Interviewer: The target is a pyruvate/ketoisovalerate oxidoreductase catalytic domain-containing protein from Bacillota.

Target sequence: MTMLEEIIIAGFGGQGVMSMGQLLAYAGMFEDKHVSWLPSYGPEQRGGTANCAVVISHDLIGSPLVSRASTAMVLNNPSFEKFEPMVKAGGLLIVDTSLVTLDSTRDDITIIKINATELAIELGNKRIANMILIGAFLEQSKILGMESIMESLKKVLSPEKHHLLEVNHKALLKGTVLVQKQVGFTG

Starting minibinder: DRRRKVRREARMFQLELQILRHEIKYLKELQKNSKEGSKEIDKELKKVEKEYKEVMKEYEKFLKENQ

Predicted complex (target, then binder):
Amino acid sequence: MTMLEEIIIAGFGGQGVMSMGQLLAYAGMFEDKHVSWLPSYGPEQRGGTANCAVVISHDLIGSPLVSRASTAMVLNNPSFEKFEPMVKAGGLLIVDTSLVTLDSTRDDITIIKINATELAIELGNKRIANMILIGAFLEQSKILGMESIMESLKKVLSPEKHHLLEVNHKALLKGTVLVQKQVGFTG
Amino acid sequence: DRRRKVRREARMFQLELQILRHEIKYLKELQKNSKEGSKEIDKELKKVEKEYKEVMKEYEKFLKENQ
């Protein structure tokens, strides 16, 4: 009853950062949770960076701003540098190691490293790498269900792209399996 | 139960409109800052503005039907 998740998703423009945030936001709405979605477009850093904050809560949300994240998903080195320090103790950092070459030295958070772009290519579509990351998030955090994400995906994808629902579902499941097998947690 | 479904659908409309408003703002900033590729930005902006108007009409109709 006191669930509050403050999620940052960050990368370059064109990496699907906003779509990832929209997906989580609609999923929270389908589960009748309170949701806030706050994008940041334009150059917070030179080079056209993009990020969004998604807040999902059982209670009313007082502010869409996130100063300490429960989860950060980072898709490039500049985003890693900015947002890795913002993850609160006990929080979650998810990194696409196909795109990020930096490593965290934090020992007070859970770090999931996934070679998501290479895995997405193996599944037949480079553009679904983000769904592998979302799948890992779902399994680790347990705050949203797969059914709600699939309903959200139907909402976010235009009708002519609904033929991609199956491959996106496989990508989501790949992410969940990686966390279940603890492939990224050999520690 | 019926009132919960109406409230959820209203919030879904509100979230969709928020997303479209932010996309319009972003595209307008790109339009002002870009010399090259402005035709592609103009086309996308018109598309998103049309979608915003359509969703707003649907929301207004929804509110009338569920007052």

Designer: All structures and outcomes here are computed, and none is measured.

Interviewer: Does valine in place of the binder's His22 weaken or strengthen the association?

Designer: Neither, by prediction. Valine lies against the target's Trp37 and Pro39 just as histidine does, so a small nonpolar group seems sufficient at this spot on the first helix. The starting sequence remains the working design.

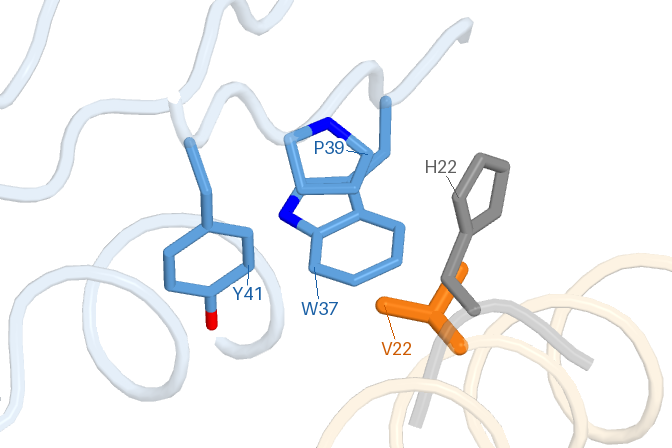
Valine in place of His22 near the target's Trp37, Pro39 and Tyr41, with the old side chain gray, the new one orange and target residues blue. In every panel, a dashed line is a polar contact in that particular model; the description keeps to bonds found in a majority of the models.

Interviewer: Would lysine in place of Arg11, glutamate in place of Met12 and proline in place of Ile19 be a gain or a loss?

Designer: A large predicted loss, with no reliable placement on the target. Originally, Arg11 rests on the target's Met29, Met12 on its Tyr26, Met29 and Phe30, and Ile19 on its Gln22, Tyr26 and Trp37. Charge on a greasy patch or proline within a helix could each be responsible.

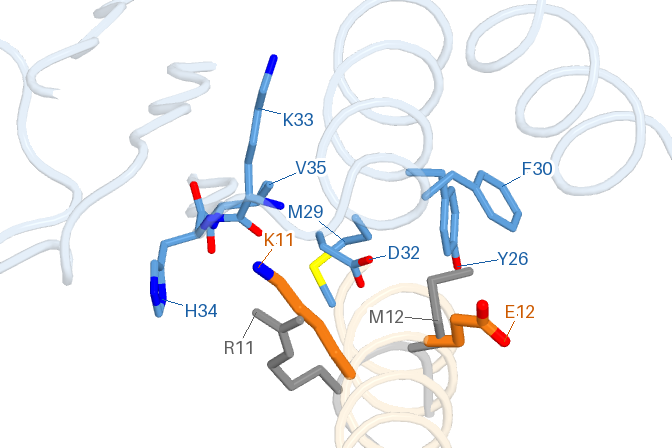
Glutamate in place of Met12 and lysine in place of Arg11, overlaid on the earlier pose near the target's Tyr26, Met29 and Phe30.

Interviewer: Would asparagine in place of Arg8, with threonine in place of Met12, be preferred over the working design?

Designer: No, the working design is predicted to bind far better, and the variant's position is uncertain. Arg8 forms a salt bridge with the target's Asp32 and a hydrogen bond to its Phe30 backbone. Asparagine lacks that charge and reach, while threonine offers less nonpolar surface than methionine. Either could matter.

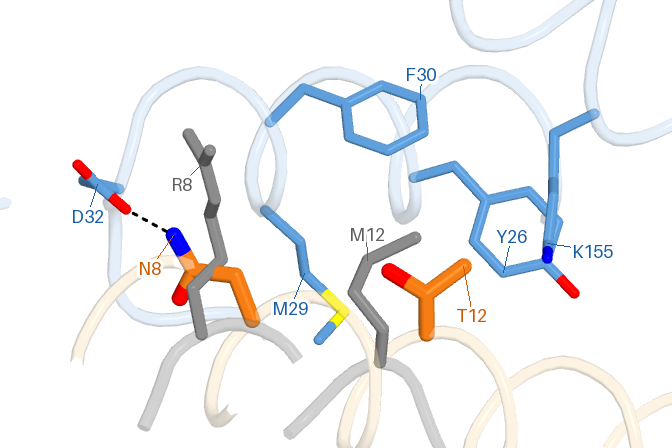
Threonine in place of Met12 and asparagine in place of Arg8, near the target's Tyr26, Met29, Phe30 and Asp32.

Interviewer: How does isoleucine in place of Arg11, with serine in place of Glu16, look for binding?

Designer: Poor; predicted binding deteriorates, and no dependable arrangement emerges. Serine cannot reproduce Glu16's salt bridge with the target's Lys155, and branched isoleucine may sit differently against the target's Met29. Their effects cannot be separated.

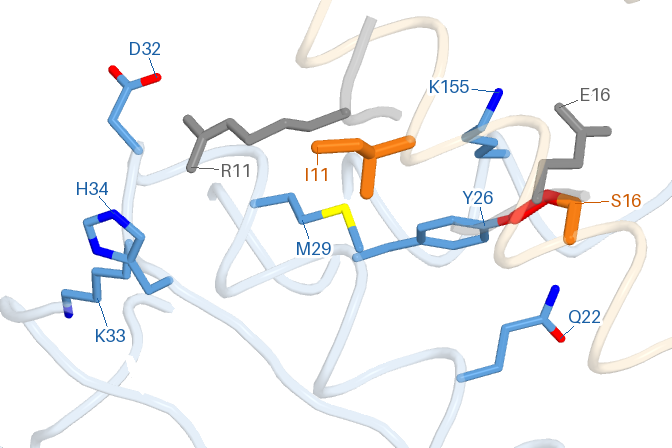
Isoleucine in place of Arg11 and serine in place of Glu16, near the target's Met29 and Lys155.

Interviewer: Does glutamate in place of Met12, with tryptophan in place of Leu15, weaken or strengthen the association?

Designer: It weakens it greatly in the prediction, leaving the binding geometry unresolved. Leu15 nestles against the target's Ala25 and Tyr26, where tryptophan may be too bulky. But glutamate again brings charge to the nonpolar patch under position 12, which might be enough by itself.

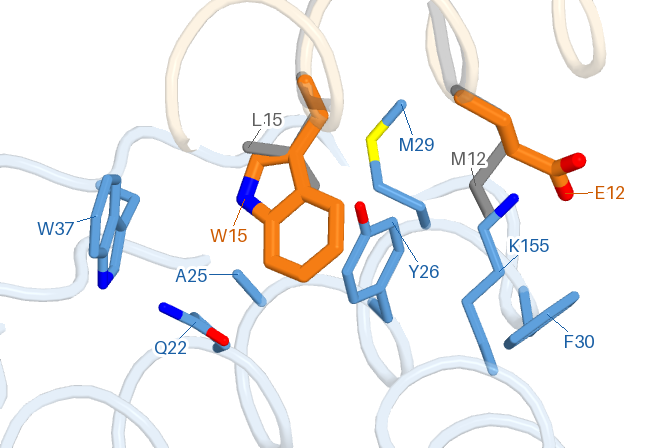
Tryptophan in place of Leu15 and glutamate in place of Met12, overlaid on the earlier pose near the target's Ala25, Tyr26 and Phe30.

Interviewer: Would isoleucine in place of Met12 be a gain or a loss?

Designer: A predicted gain, and this becomes the working design. Isoleucine keeps the contacts with the target's Tyr26 and Phe30, while the binder's Leu15 picks up the target's Met29. A less flexible hydrophobic side chain may let this patch settle more snugly.

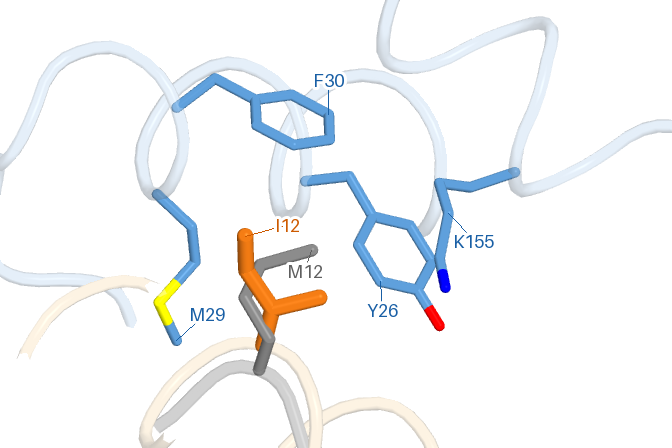
Isoleucine in place of Met12, near the target's Tyr26, Met29 and Phe30.

Interviewer: Would glutamine in place of Glu16, aspartate in place of Ile19 and arginine in place of the binder's Tyr26 be preferred?

Designer: No, the working design is expected to bind far better, and the variant cannot be placed with confidence. Glutamine removes the charge paired with the target's Lys155, aspartate brings charge beside its Tyr26 and Trp37, and arginine replaces a ring resting on its Tyr41. Any could contribute.

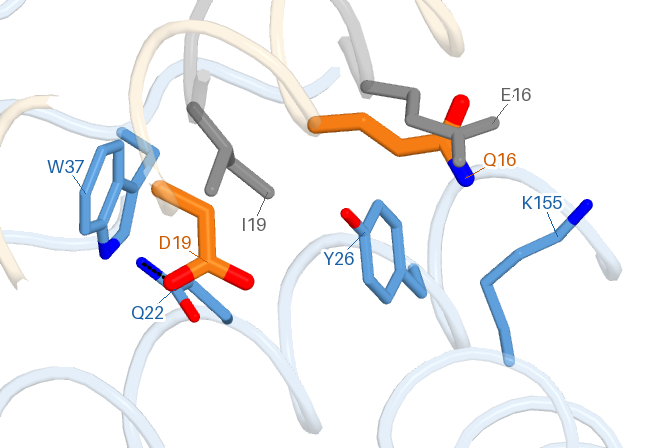
Aspartate in place of Ile19 and glutamine in place of Glu16, near the target's Gln22, Tyr26, Trp37 and Lys155.

Interviewer: How does phenylalanine in place of Arg4, with glycine in place of Arg11, look?

Designer: Unremarkable, with predicted binding about unchanged, so neither is kept. Position 4 only grazes the target's Asp32 either way. Glycine gives up Arg11's hydrogen bond to the target's Lys33 backbone and most of its contact with Met29, which the binder's Leu15 also loses. The contacts don't explain why this costs so little.

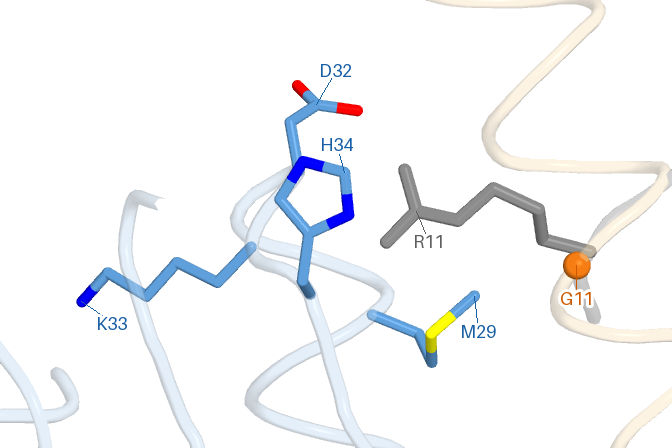
Glycine in place of Arg11, near the target's Met29 and Lys33.

Interviewer: Do methionine in place of Leu15, aspartate in place of Glu16 and methionine in place of Glu23 weaken or strengthen the association?

Designer: They weaken it, as modelled. Met15 reaches the target's Trp37 but leaves its Ala25, and the binder's Arg11 slips off the target's Met29. Asp16 keeps the salt bridge to Lys155 and adds a hydrogen bond to the target's Tyr26. Position 23 loses a faint touch on the target's Gln22. The altered packing may be the cost, though no mutation is isolated.

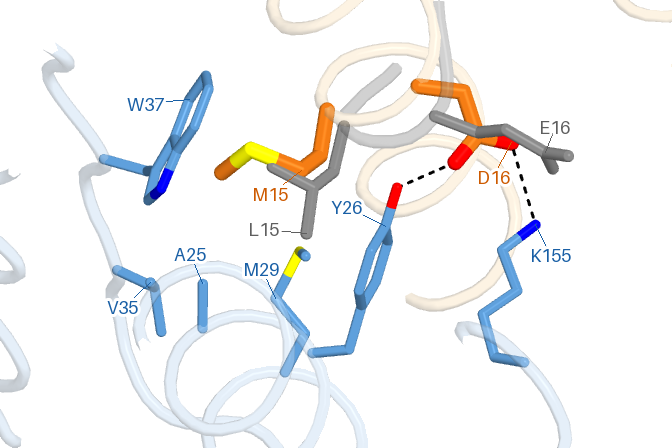
Methionine in place of Leu15 and aspartate in place of Glu16, near the target's Ala25, Tyr26, Trp37 and Lys155.

Interviewer: Would valine in place of His22, with histidine in place of the binder's Tyr26, be a gain or a loss?

Designer: A computed gain, and both enter the working design. Val22 still meets the target's Trp37 and Pro39, and His26 meets its Tyr41 as tyrosine did, so the contacts offer no explanation. Valine alone was neutral in the starting design, which hints at the smaller ring or the combination without proving either.

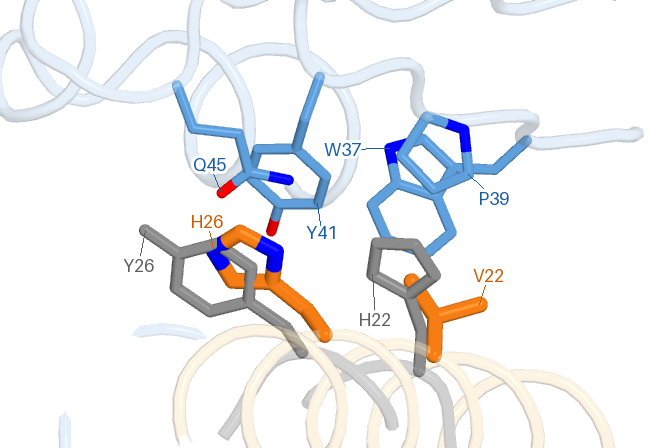
Valine in place of His22 and histidine in place of the binder's Tyr26, near the target's Trp37, Pro39 and Tyr41.

Interviewer: Would glutamate in place of Arg11, with glutamine in place of His26, be preferred?

Designer: No, the working design binds far better in the prediction, and the variant has no settled position. Glutamate reverses the charge beside the target's Met29, not far from its acidic Asp32, and glutamine removes the ring against its Tyr41. Both are plausible costs.

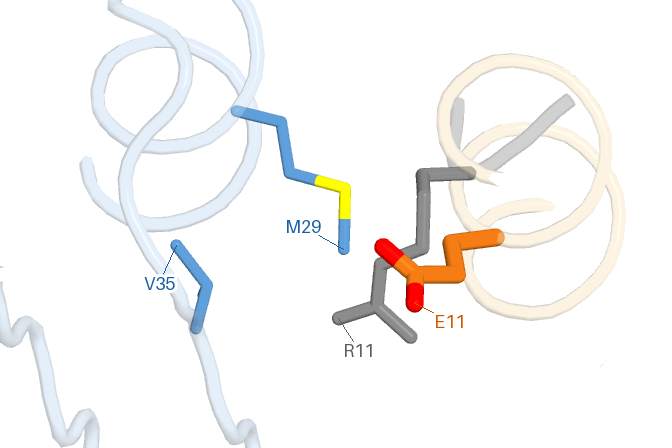
Glutamate in place of Arg11, near the target's Met29 and Val35.

Interviewer: How does valine in place of Arg11 look?

Designer: Very poor; predicted binding deteriorates sharply, with no trustworthy arrangement. This time position 11 alone is responsible. Losing arginine's reach across the target's Met29 cannot be the whole story, since glycine was tolerated in an earlier design alongside Phe4. Valine's branching near the backbone may fit badly, or the working design may now rely more on arginine.

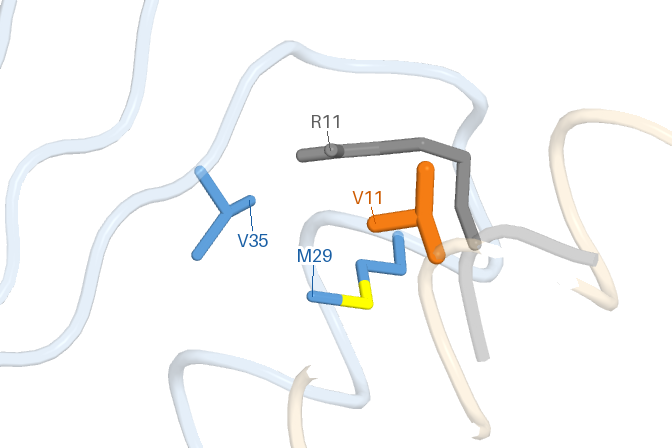
Valine in place of Arg11, near the target's Met29 and Val35.

Interviewer: Does glutamine in place of Asn33, with glutamine in place of Glu49, weaken or strengthen the association?

Designer: Neither, by prediction, and the working design stays. The binder's Gln33 just brushes the target's Glu44, where asparagine had no lasting contact. Position 49, on the second helix, stays clear of the target. Mild polar swaps outside the main interface seem to matter little.

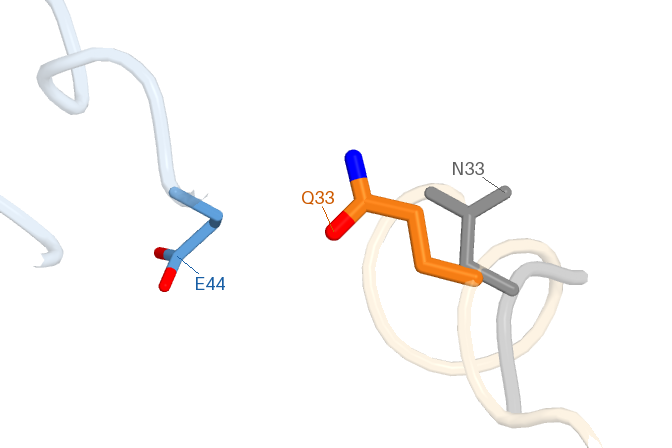
Glutamine in place of Asn33, near the target's Glu44.

Interviewer: Would lysine in place of Arg8, with leucine in place of Val22, be a gain or a loss?

Designer: A large predicted loss, leaving the placement in doubt. Arg8 lies along the target's Met29, Phe30 and Asp32, bonding to both the Phe30 backbone and the Asp32 carboxylate. Lysine keeps the charge but may not bridge both. Leucine might also fit awkwardly against the target's Trp37 and Pro39, although size alone is unconvincing because histidine was accommodated.

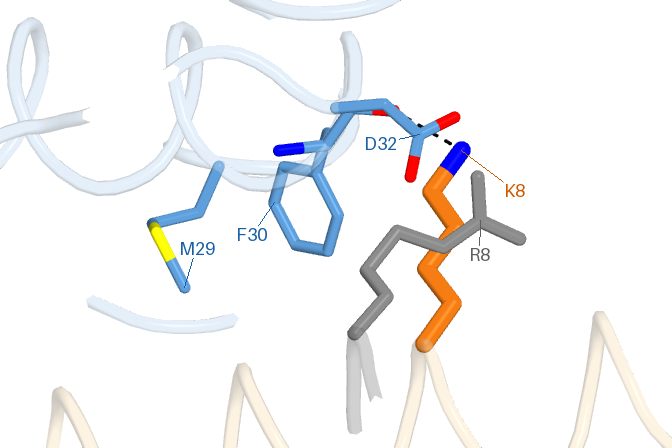
Lysine in place of Arg8, near the target's Met29, Phe30 and Asp32.

Interviewer: Would tryptophan in place of Arg11, with tyrosine in place of His26, be preferred?

Designer: No, the working design is predicted to bind far better, and the variant's geometry is unreliable. Tyrosine rested on the target's Tyr41 in earlier designs, so I suspect the bulky tryptophan beside its Met29 more. Still, the return to tyrosine may contribute.

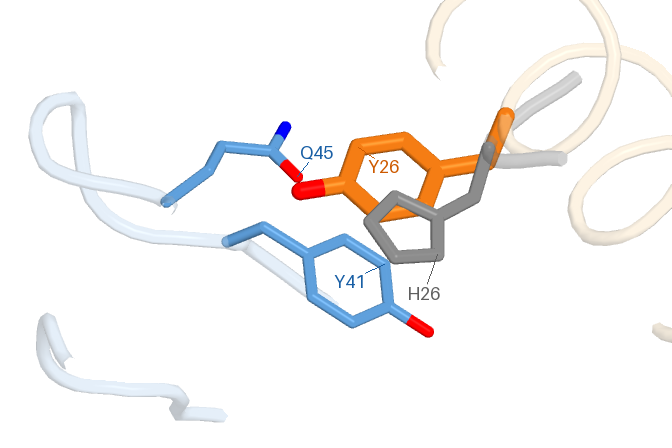
Tyrosine in place of His26, overlaid on the earlier pose near the target's Tyr41 and Gln45.

Interviewer: How does phenylalanine in place of Leu15 look?

Designer: Promising: predicted binding improves, and the mutation joins the working design. Phenylalanine keeps leucine's contacts with the target's Ala25, Tyr26 and Met29 and extends to Gln22 and Trp37. The binder's Ile12 also gains contact with that Met29. The flat ring probably fills the space between the target's helix and strand, reaching Trp37 without leaving Ala25 as methionine did.

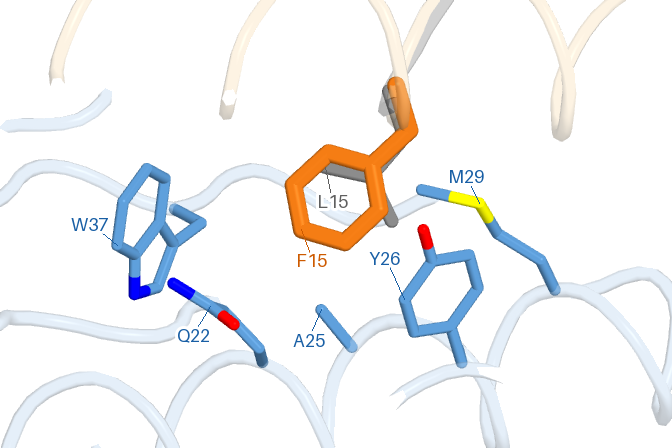
Phenylalanine in place of Leu15, near the target's Gln22, Ala25, Tyr26, Met29 and Trp37.

Interviewer: Do aspartate in place of Glu16, proline in place of Lys53 and alanine in place of Lys64 weaken or strengthen the association?

Designer: They strengthen it, as modelled, and all are carried forward. The shorter Asp16 retains the salt bridge with the target's Lys155 and adds a hydrogen bond to its Tyr26. Positions 53 and 64, on the second helix, have no sustained target contact before or after. The new bond is a plausible cause, but aspartate also appeared in a losing variant, and the others could act through the binder's fold.

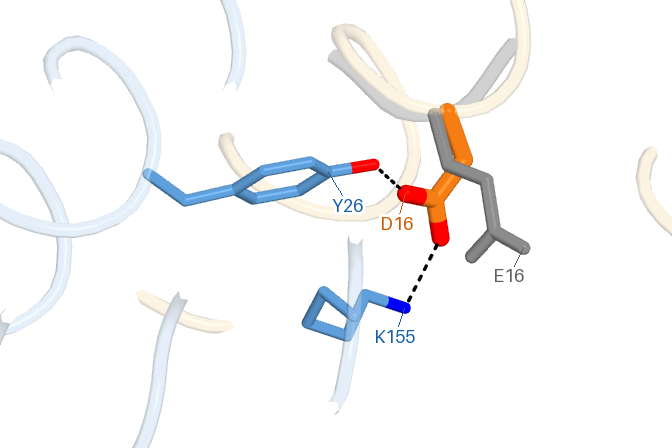
Aspartate in place of Glu16, near the target's Tyr26 and Lys155.

Interviewer: Would proline in place of Ile19 be a gain or a loss?

Designer: A large predicted loss, with no credible placement, so isoleucine stays. Ile19 sits against the target's Gln22, Tyr26 and Trp37. Proline offers less reach and cannot donate a backbone hydrogen bond, so it probably distorts the very helix that carries the interface.

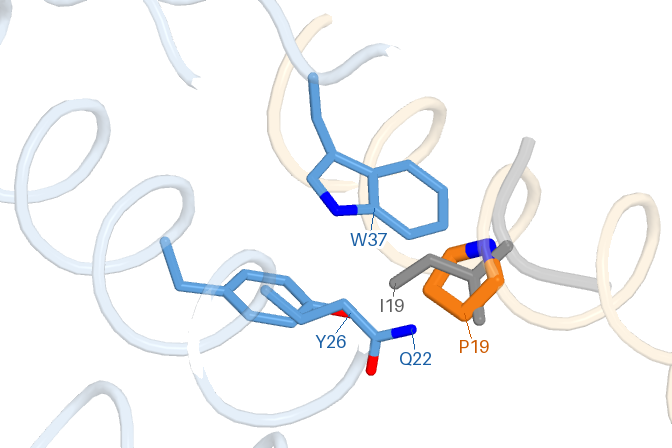
Proline in place of Ile19, overlaid on the earlier pose near the target's Gln22, Tyr26 and Trp37.

Interviewer: Which design comes out best overall?

Designer: The one carrying Ile12, Phe15, Asp16, Val22, His26, Pro53 and Ala64. It is predicted to bind far better than the start, with a confidently modelled interface.

Its sequence: DRRRKVRREARIFQFDLQILRVEIKHLKELQKNSKEGSKEIDKELKKVEKEYPEVMKEYEKFLAENQ

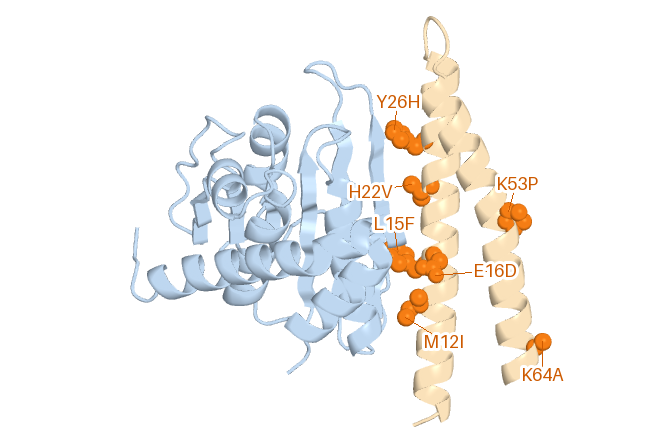
The final complex, with the target pale blue, the binder pale orange and side chains that differ from the start as orange spheres.

Interviewer: What does this target want from a binder?

Designer: The predictions favor an unbroken helix with a hydrophobic center: Ile12, Phe15 and Ile19 covering the target's Tyr26, Met29, Phe30 and Trp37. Further along, they favor valine at 22 against the target's Trp37 and Pro39, and a ring such as histidine at 26 against its Tyr41.

Polar side chains frame that center. Arg4 and Arg8 pair with the target's Asp32, and an acid at 16 pairs with its Lys155. Arg11 lies over the target's Met29 and bonds to its Val35 backbone, while Gln18 bonds to its Trp37 backbone.

The predictions argue most directly against proline at 19 and valine at 11. On the weaker evidence of combined mutations, they also discourage acids at 12 or 19, tryptophan at 11 or 15, replacing Arg8, and removing the negative charge at 16.